The target is Protein C10 from Lygus hesperus, possibly a single domain of it: MMSDPSIFTPETARAALNAILEALEQEDNAVKINEAKVGAGNDMLKVMQYVFPLIVQVEMDVIKKFGFTDTREGIIQFTQLIVSLEKEDDIVADLHSQVRGYYLPPVTISNDMGL

The starting binder is a nanobody, numbered sequentially along its chain: QVQLVETGGGLVQPGGSLKLSCAASGSSSIIAIVGWYRQAPGKQRELVATMFGLSLAKSEDSVKGRFTISRDNAKNTVYLQMNSLKPEDTAVYYCNANLWGDIGRDYWGQGTQVTVSS

Modelled complex:
Amino acid sequence: MMSDPSIFTPETARAALNAILEALEQEDNAVKINEAKVGAGNDMLKVMQYVFPLIVQVEMDVIKKFGFTDTREGIIQFTQLIVSLEKEDDIVADLHSQVRGYYLPPVTISNDMGL
Amino acid sequence: QVQLVETGGGLVQPGGSLKLSCAASGSSSIIAIVGWYRQAPGKQRELVATMFGLSLAKSEDSVKGRFTISRDNAKNTVYLQMNSLKPEDTAVYYCNANLWGDIGRDYWGQGTQVTVSS
Repeated sequence: MMSDPSIFTPETARAALNAILEALEQEDNAVKINEAKVGAGNDMLKVMQYVFPLIVQVEMDVIKKFGFTDTREGIIQFTQLIVSLEKEDDIVADLHSQVRGYYLPPVTISNDMGL
Repeated sequence: QVQLVETGGGLVQPGGSLKLSCAASGSSSIIAIVGWYRQAPGKQRELVATMFGLSLAKSEDSVKGRFTISRDNAKNTVYLQMNSLKPEDTAVYYCNANLWGDIGRDYWGQGTQVTVSS
């Protein structure tokens, strides 16, 4: 059921996004992520080199438990489903924004997908 | 408005090597994920290698140890080094990119043919 994208529901999306946030907040991950973010500062190349790979690896590990592959294809498929669902579910949109906030800077257009 | 163009394909003998290039143009956006896919005659397109950001590279089991993805950010170019080529590697190879801030949207090149045959 969860491996079939056509039945991926807002409830399942909320569960997956919460699981990602919980994983990002686990002590081992949180320490690594914080060190990478401090080291990168506002340098986008350093974010791409040190921060983004940490976040996406956590995402791949978590979404595997929800029936997605832990590959580029799984991440893209997951993200596409989330983007579609956030149009109809404000909680999904908020949770997705929190995950993206780990590697995207806060800007006045933080809802760039929802304008 | 990212445009991807693959080069470097061709005919090569078994055991040989090729290096594919994928030049990205028209982009003012930062590329977040880059990948290589291949499609052999009569088969579905399959992922062979991915790079997330500038440092996390992954190769799929079917090509593990033989294919290496790399990226030159200054030239906005992605590479696939293919070593120890086998006839089953014969396929059209496509590069793919996803942009920073919108990783759900795919951009694809036109493909380049790799033929491994004596």

All structures and binding changes described here come from computational prediction, not from laboratory measurement.

Trial 1 makes the change V34T in the binder's CDR1, where V34 has no steady contact with the target. Predicted affinity improves, and the variant becomes the current lead. T34 makes no steady contact either, so the contacts do not explain the gain.

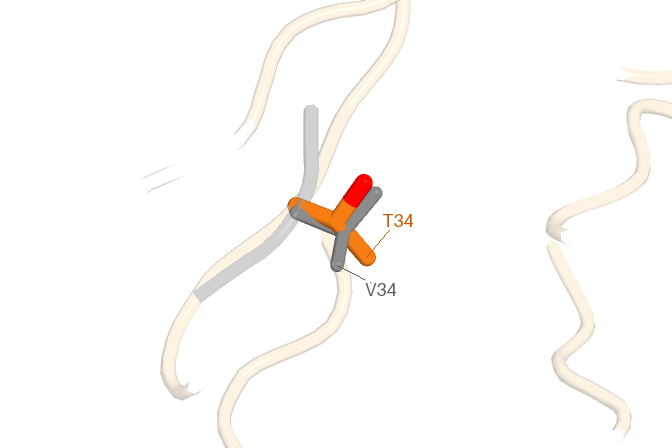
Close-up of V34T, with the old side chain gray and the new one orange; target residues, blue in these close-ups, are too distant to be drawn here. Each close-up shows one of several predicted models, with close polar atoms joined by dashes; the description keeps to bonds found in a majority of the models.

Trial 2 tests L54F in CDR2. L54 packs against target L45, M48 and Q49 and shares a backbone hydrogen bond with M48. In the model, the change neither helps nor hurts binding, and it is not kept. F54 preserves all these interactions, although binder W100 loses contact with target F52. The site seems to accept either bulky hydrophobic side chain.

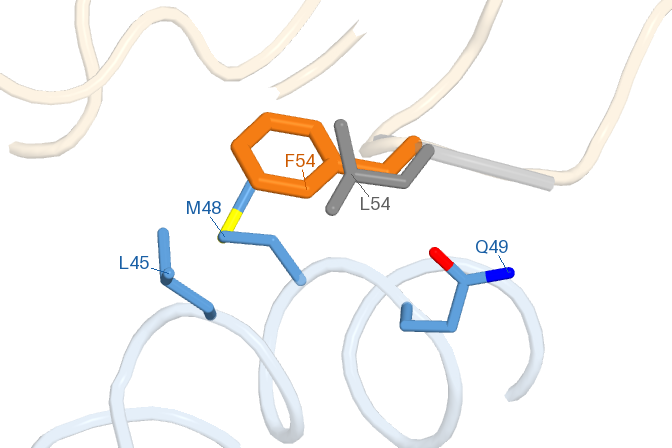
L54F with target L45, M48 and Q49.

Trial 3 introduces S55K in CDR2, where S55 rests against target Q49 and hydrogen-bonds to its backbone. The change appears to impair predicted binding severely and is discarded. K55 still touches Q49, but the hydrogen bond is gone. A short hydroxyl side chain probably reaches this backbone in a way that long, flexible lysine cannot.

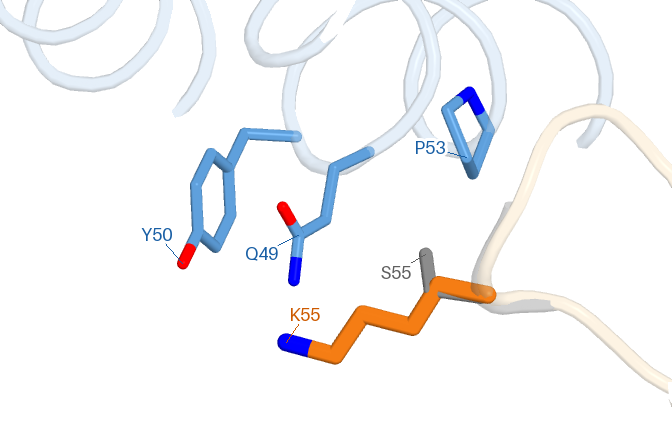
S55K with target Q49, Y50 and P53.

Trial 4 makes D102S in CDR3, at a residue with no steady target contact. We would expect this variant to bind far more weakly than the current lead, which stands. S102 also lacks steady contact, but other binder residues are affected: I33 moves from target F52 to I76, Y37 stops packing against target E73, and N98 loses its hydrogen bond to target R72. The aspartate may therefore support the loop's shape and its neighbors' placement.

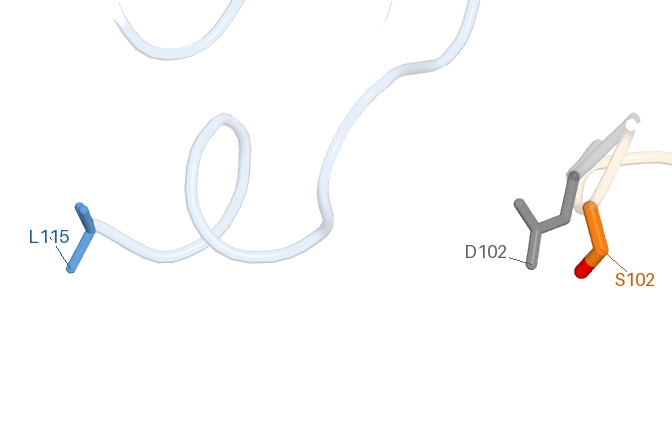
D102S with target L115.

Trial 5 tests I103V in CDR3, where I103 only grazes target I76 and Y103. The binder's modelled hold on the target is much weaker, and the change is dropped. V103 packs against target I76 and L115, and binder I33 also reaches L115. However, binder A32 and I33 both lose target F52, and binder Y37 no longer packs against target R72. The shorter side chain may let the binder settle differently, trading useful contacts for poorer ones.

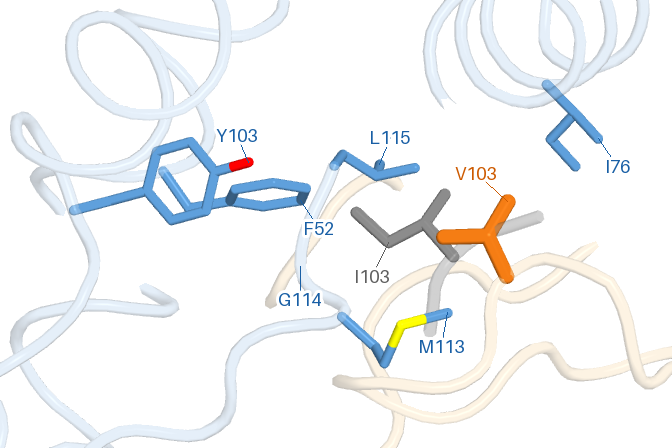
I103V with target F52, I76, Y103, M113, G114 and L115.

Trial 6 combines N98Y, G101N and G104L in CDR3. N98 hydrogen-bonds to target R72 and touches I76, G101 lightly brushes target R100, and the backbone of G104 hydrogen-bonds to target Q80. Predicted affinity is compromised, so the current lead is retained. Y98 packs against target R72 and I76, N101 against D112, and L104 against Q80 and V83, but the hydrogen bonds at positions 98 and 104 disappear. Binder Y37 also loses its hydrogen bond to target E73, and binder I33 again shifts from target F52 to I76. The added packing may not repay the lost polar interactions, though no single change can be blamed.

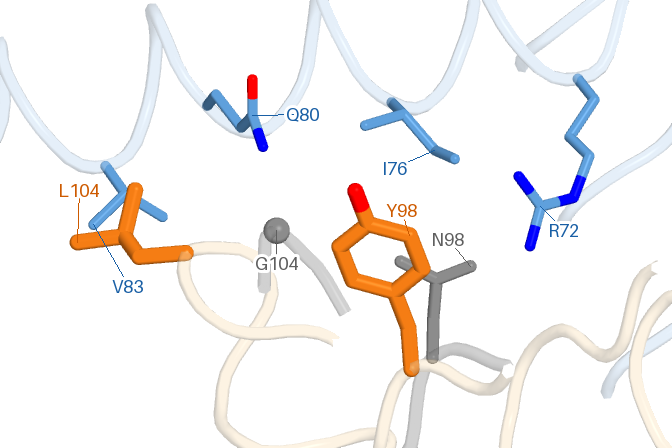
G104L and N98Y with target R72, I76, Q80 and V83.

Trial 7 introduces L56Y in CDR2, where L56 lies against target P53. When evaluated computationally, the change hurts binding badly, and it is set aside. Y56 keeps the P53 contact and binder D106 gains a hydrogen bond to target Q80, but binder K58 loses its hydrogen bond to target Q57. The larger ring may crowd this part of the interface.

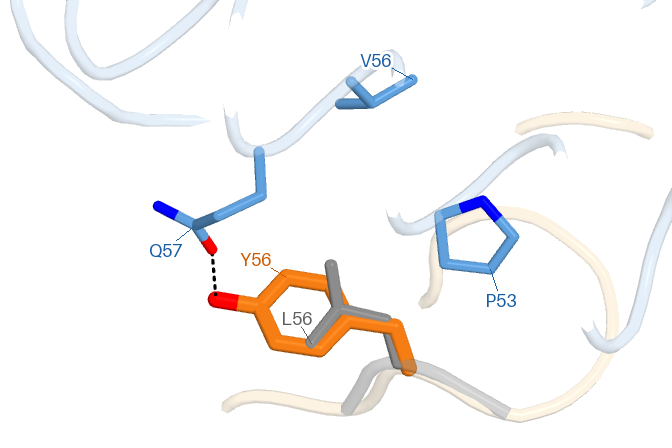
L56Y with target P53, V56 and Q57.

Trial 8 combines L54F in CDR2 with G101A and I103L in CDR3. L54 engages target L45, M48 and Q49, whereas G101 only skims target R100, as I103 does target I76 and Y103. The combination appears to improve predicted binding, and all three changes enter the current lead. F54 keeps the leucine's contacts, the backbone of A101 hydrogen-bonds to target R100, and L103 packs against target F52 and T79, while binder W100 loses target F52. Alanine may steady the loop, and leucine's shape may suit the aromatic surface nearby. Because L54F alone was neutral, the CDR3 changes are the likelier source of the gain, but neither is isolated.

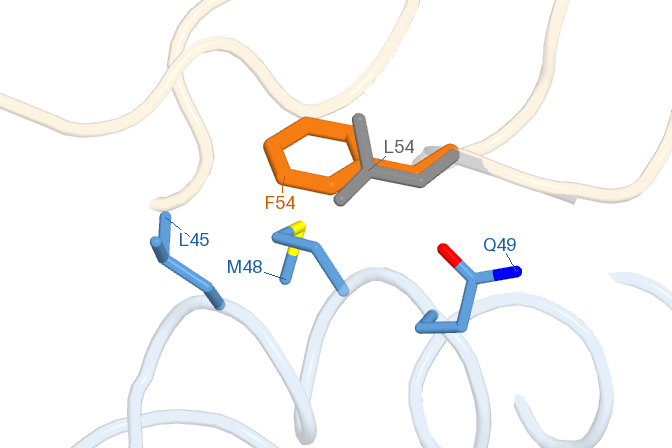
L54F with target L45, M48 and Q49.

Trial 9 makes I30L in CDR1, where I30 packs against target M44 and M48. Binding is expected to be far weaker than that of the current lead, and the change is rejected. L30 retains M44 but loses M48. The two side chains are equal in size, so isoleucine's branching close to the backbone may be what lets it meet both methionines.

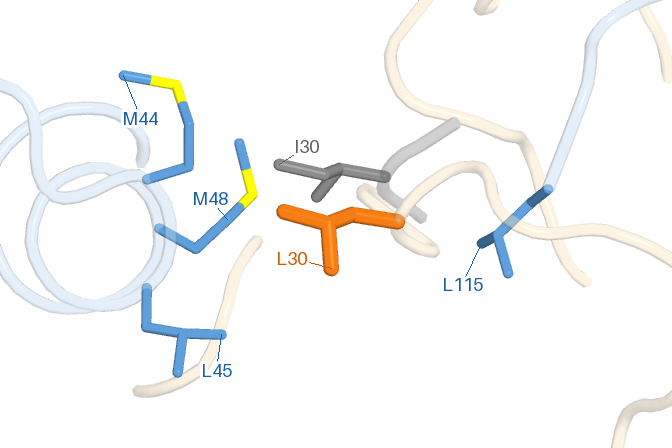
I30L with target M44, L45, M48 and L115.

Trial 10 tests F54V in CDR2. F54 covers target L45, M48 and Q49 and makes the backbone hydrogen bond to M48. The variant's computed hold on the target is much weaker, so F54 stays. V54 touches target Q49 and Y50 instead, losing L45, M48 and the hydrogen bond. Valine is probably too short to fill the space that leucine and phenylalanine occupy.

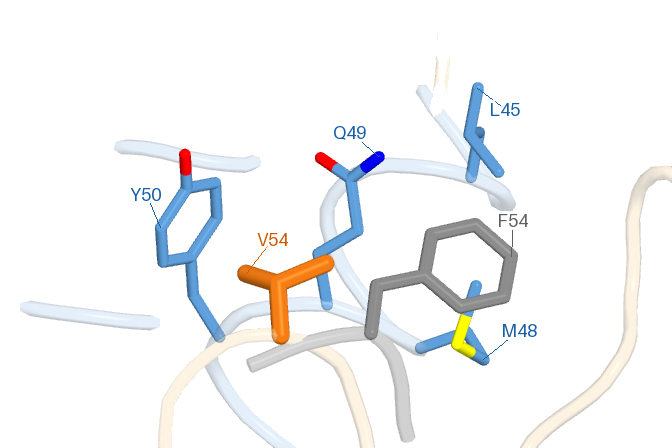
F54V with target L45, M48, Q49 and Y50.

Trial 11 introduces I30M, again replacing the CDR1 residue that sits against target M44 and M48. Predicted affinity falls steeply, and the current lead is unchanged. M30 has no steady target contact. Together with I30L, this suggests that hydrophobicity is not enough here and that isoleucine's compact, less flexible shape matters.

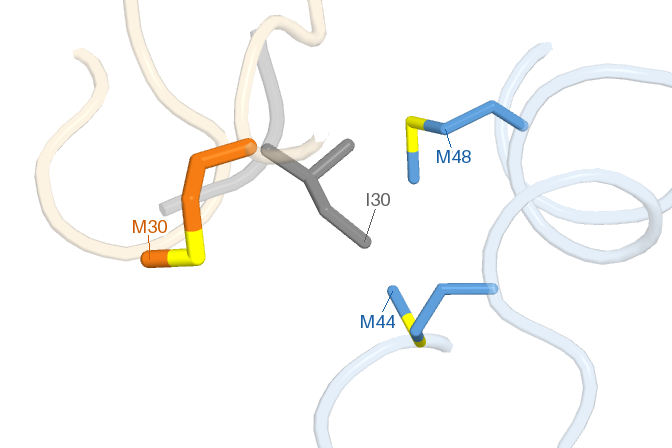
I30M with target M44 and M48.

Trial 12 makes W100V in CDR3, where W100 contacts target M44, M48, L104 and P105. On evaluation, the change helps modelled binding, and it is carried into the current lead. V100 keeps target M48 and L104, gives up M44 and P105, and gains Y103. A compact hydrophobic side chain may sit more easily among these nonpolar residues than the broad tryptophan ring does.

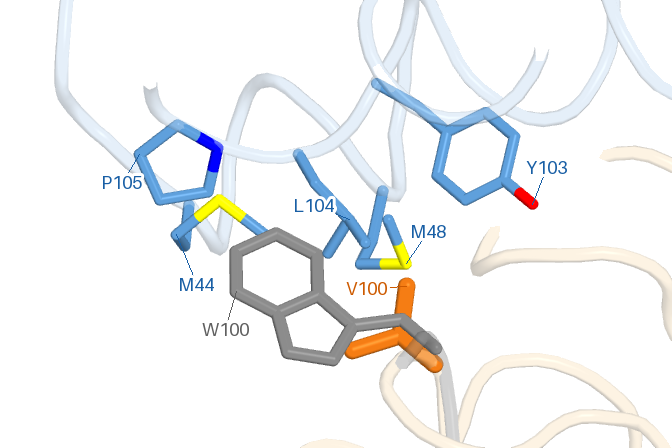
W100V with target M44, M48, Y103, L104 and P105.

Trial 13 combines I30G and A32N in CDR1 with V100W in CDR3. I30 contacts target M44 and M48, A32 contacts target F52, and V100 contacts target M48, Y103 and L104. The set appears to impair predicted binding severely and is not adopted. The model cannot place this variant reliably, so no new contacts can be assigned. Removing the side chain at position 30 and putting a polar group beside target F52 could both be costly. Tryptophan at position 100 was compatible with earlier leads and seems unlikely to be the sole cause.

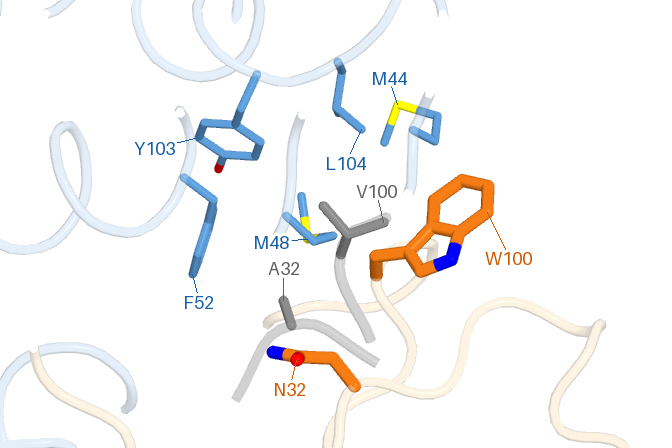
V100W and A32N, laid onto the earlier design's pose, with target M44, M48, F52, Y103 and L104.

Trial 14 tests A32W in CDR1 with V100L and G104N in CDR3. A32 rests on target F52, V100 meets target M48, Y103 and L104, and the G104 backbone bonds to target Q80. We would expect much weaker binding than with the current lead, which remains in place. The variant's position on the target is again uncertain. Tryptophan may not fit where alanine did, and replacing glycine may strain the loop, but the effects cannot be separated.

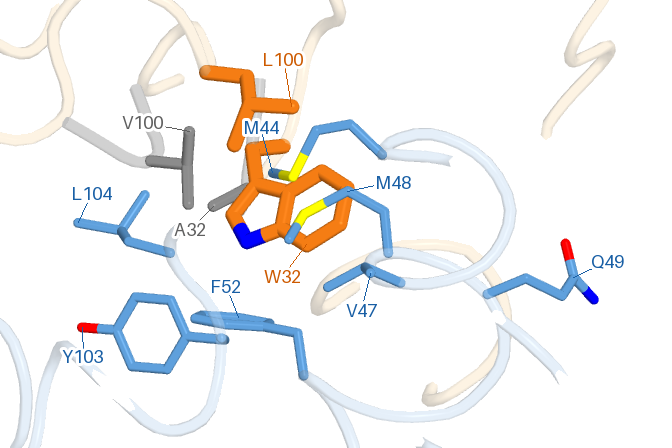
V100L and A32W, laid onto the earlier design's pose, with target M44, V47, M48, Q49, F52, Y103 and L104.

Trial 15 introduces G53K in CDR2, where G53 makes only glancing contact with target M48, F52 and P53. The binder's predicted hold is far weaker, and the change is discarded. No dependable binding arrangement emerges. Glycine probably lets the loop approach this nonpolar surface closely, leaving little room for a long, charged side chain.

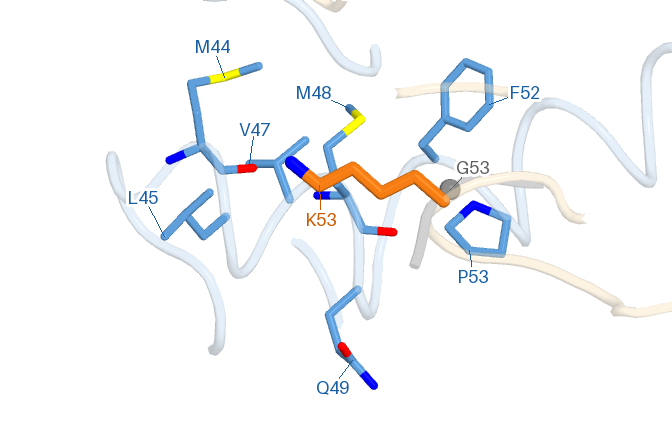
G53K, laid onto the earlier design's pose, with target M44, L45, V47, M48, Q49, F52 and P53.

Trial 16 makes A101Q in CDR3, where the backbone of A101 hydrogen-bonds to target R100. Predicted affinity is essentially unaltered, and A101 is retained. Q101 forms the same bond. Since that interaction uses the backbone, the longer side chain seems to add or cost little.

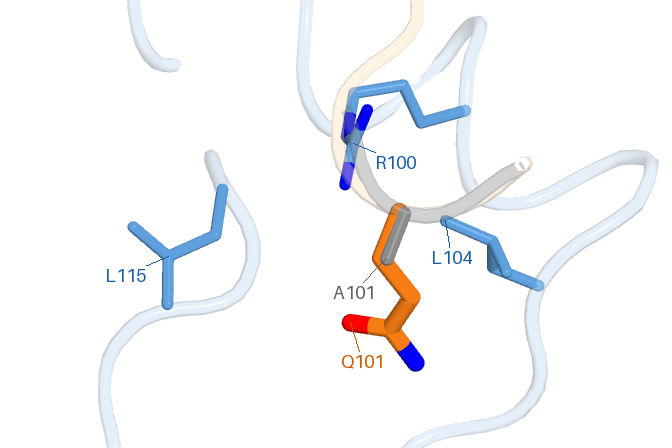
A101Q with target R100, L104 and L115.

Trial 17 tests F54L in CDR2, replacing the ring that packs against target L45, M48 and Q49. In the prediction, the change neither helps nor hurts appreciably, and the current lead keeps F54. L54 preserves the packing against M48 and Q49 and the backbone hydrogen bond to M48. It loses L45, and binder framework residue N73 loses a hydrogen bond to target Q49. Compared with F54V, this points to M48 as the more important partner.

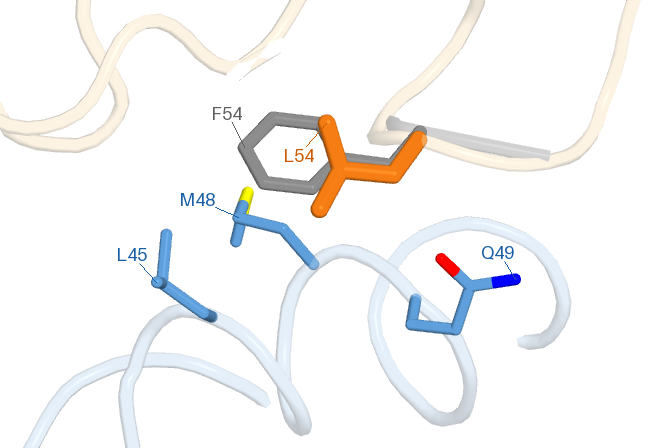
F54L with target L45, M48 and Q49.

The best design overall is the lead from trial 12, carrying V34T, L54F, W100V, G101A and I103L. It is predicted to bind far better than the starting nanobody, and its interface is modelled with confidence.

Its sequence is: QVQLVETGGGLVQPGGSLKLSCAASGSSSIIAITGWYRQAPGKQRELVATMFGFSLAKSEDSVKGRFTISRDNAKNTVYLQMNSLKPEDTAVYYCNANLVADLGRDYWGQGTQVTVSS

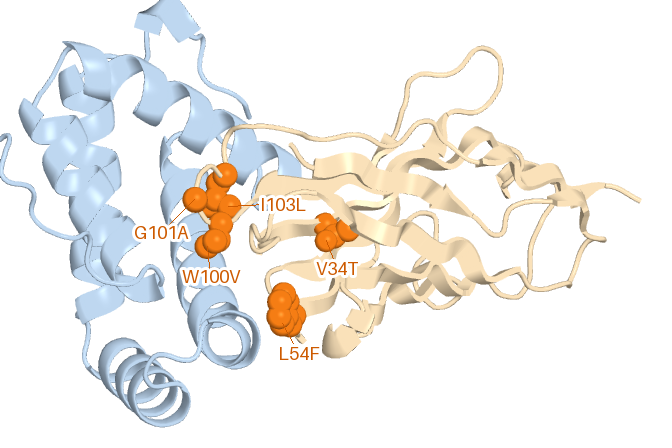
The final complex, with the target pale blue, the binder pale orange and the side chains that differ from the start as orange spheres.

The predictions favor a binder that covers the target's hydrophobic surface around M44, M48 and F52 with closely fitted side chains. On the binder, that means isoleucine at 30, leucine or phenylalanine at 54, and valine over tryptophan at 100. Binder A32, I33 and L103 meet target F52, and binder L56 meets target P53.

The other center of the modelled interface is target R72, which forms a salt bridge with binder D106, hydrogen-bonds to binder Y37, N96 and N98, and is flanked by binder I33, L47, T50 and F52. Most of these positions were not varied, so their importance is inferred from the structure. Further hydrogen bonds link binder S55 to target Q49, binder K58 to target Q57, and the binder backbone at 101 and 104 to target R100 and Q80. Position 101 accepts alanine or glutamine, and binder T34 and D102 are favored despite lacking steady contacts.

The predictions disfavor lysine at binder positions 53 and 55, tyrosine at 56, valine at 54 or 103, leucine or methionine at 30, and serine at 102. They also argue against adding bulk at the expense of existing hydrogen bonds.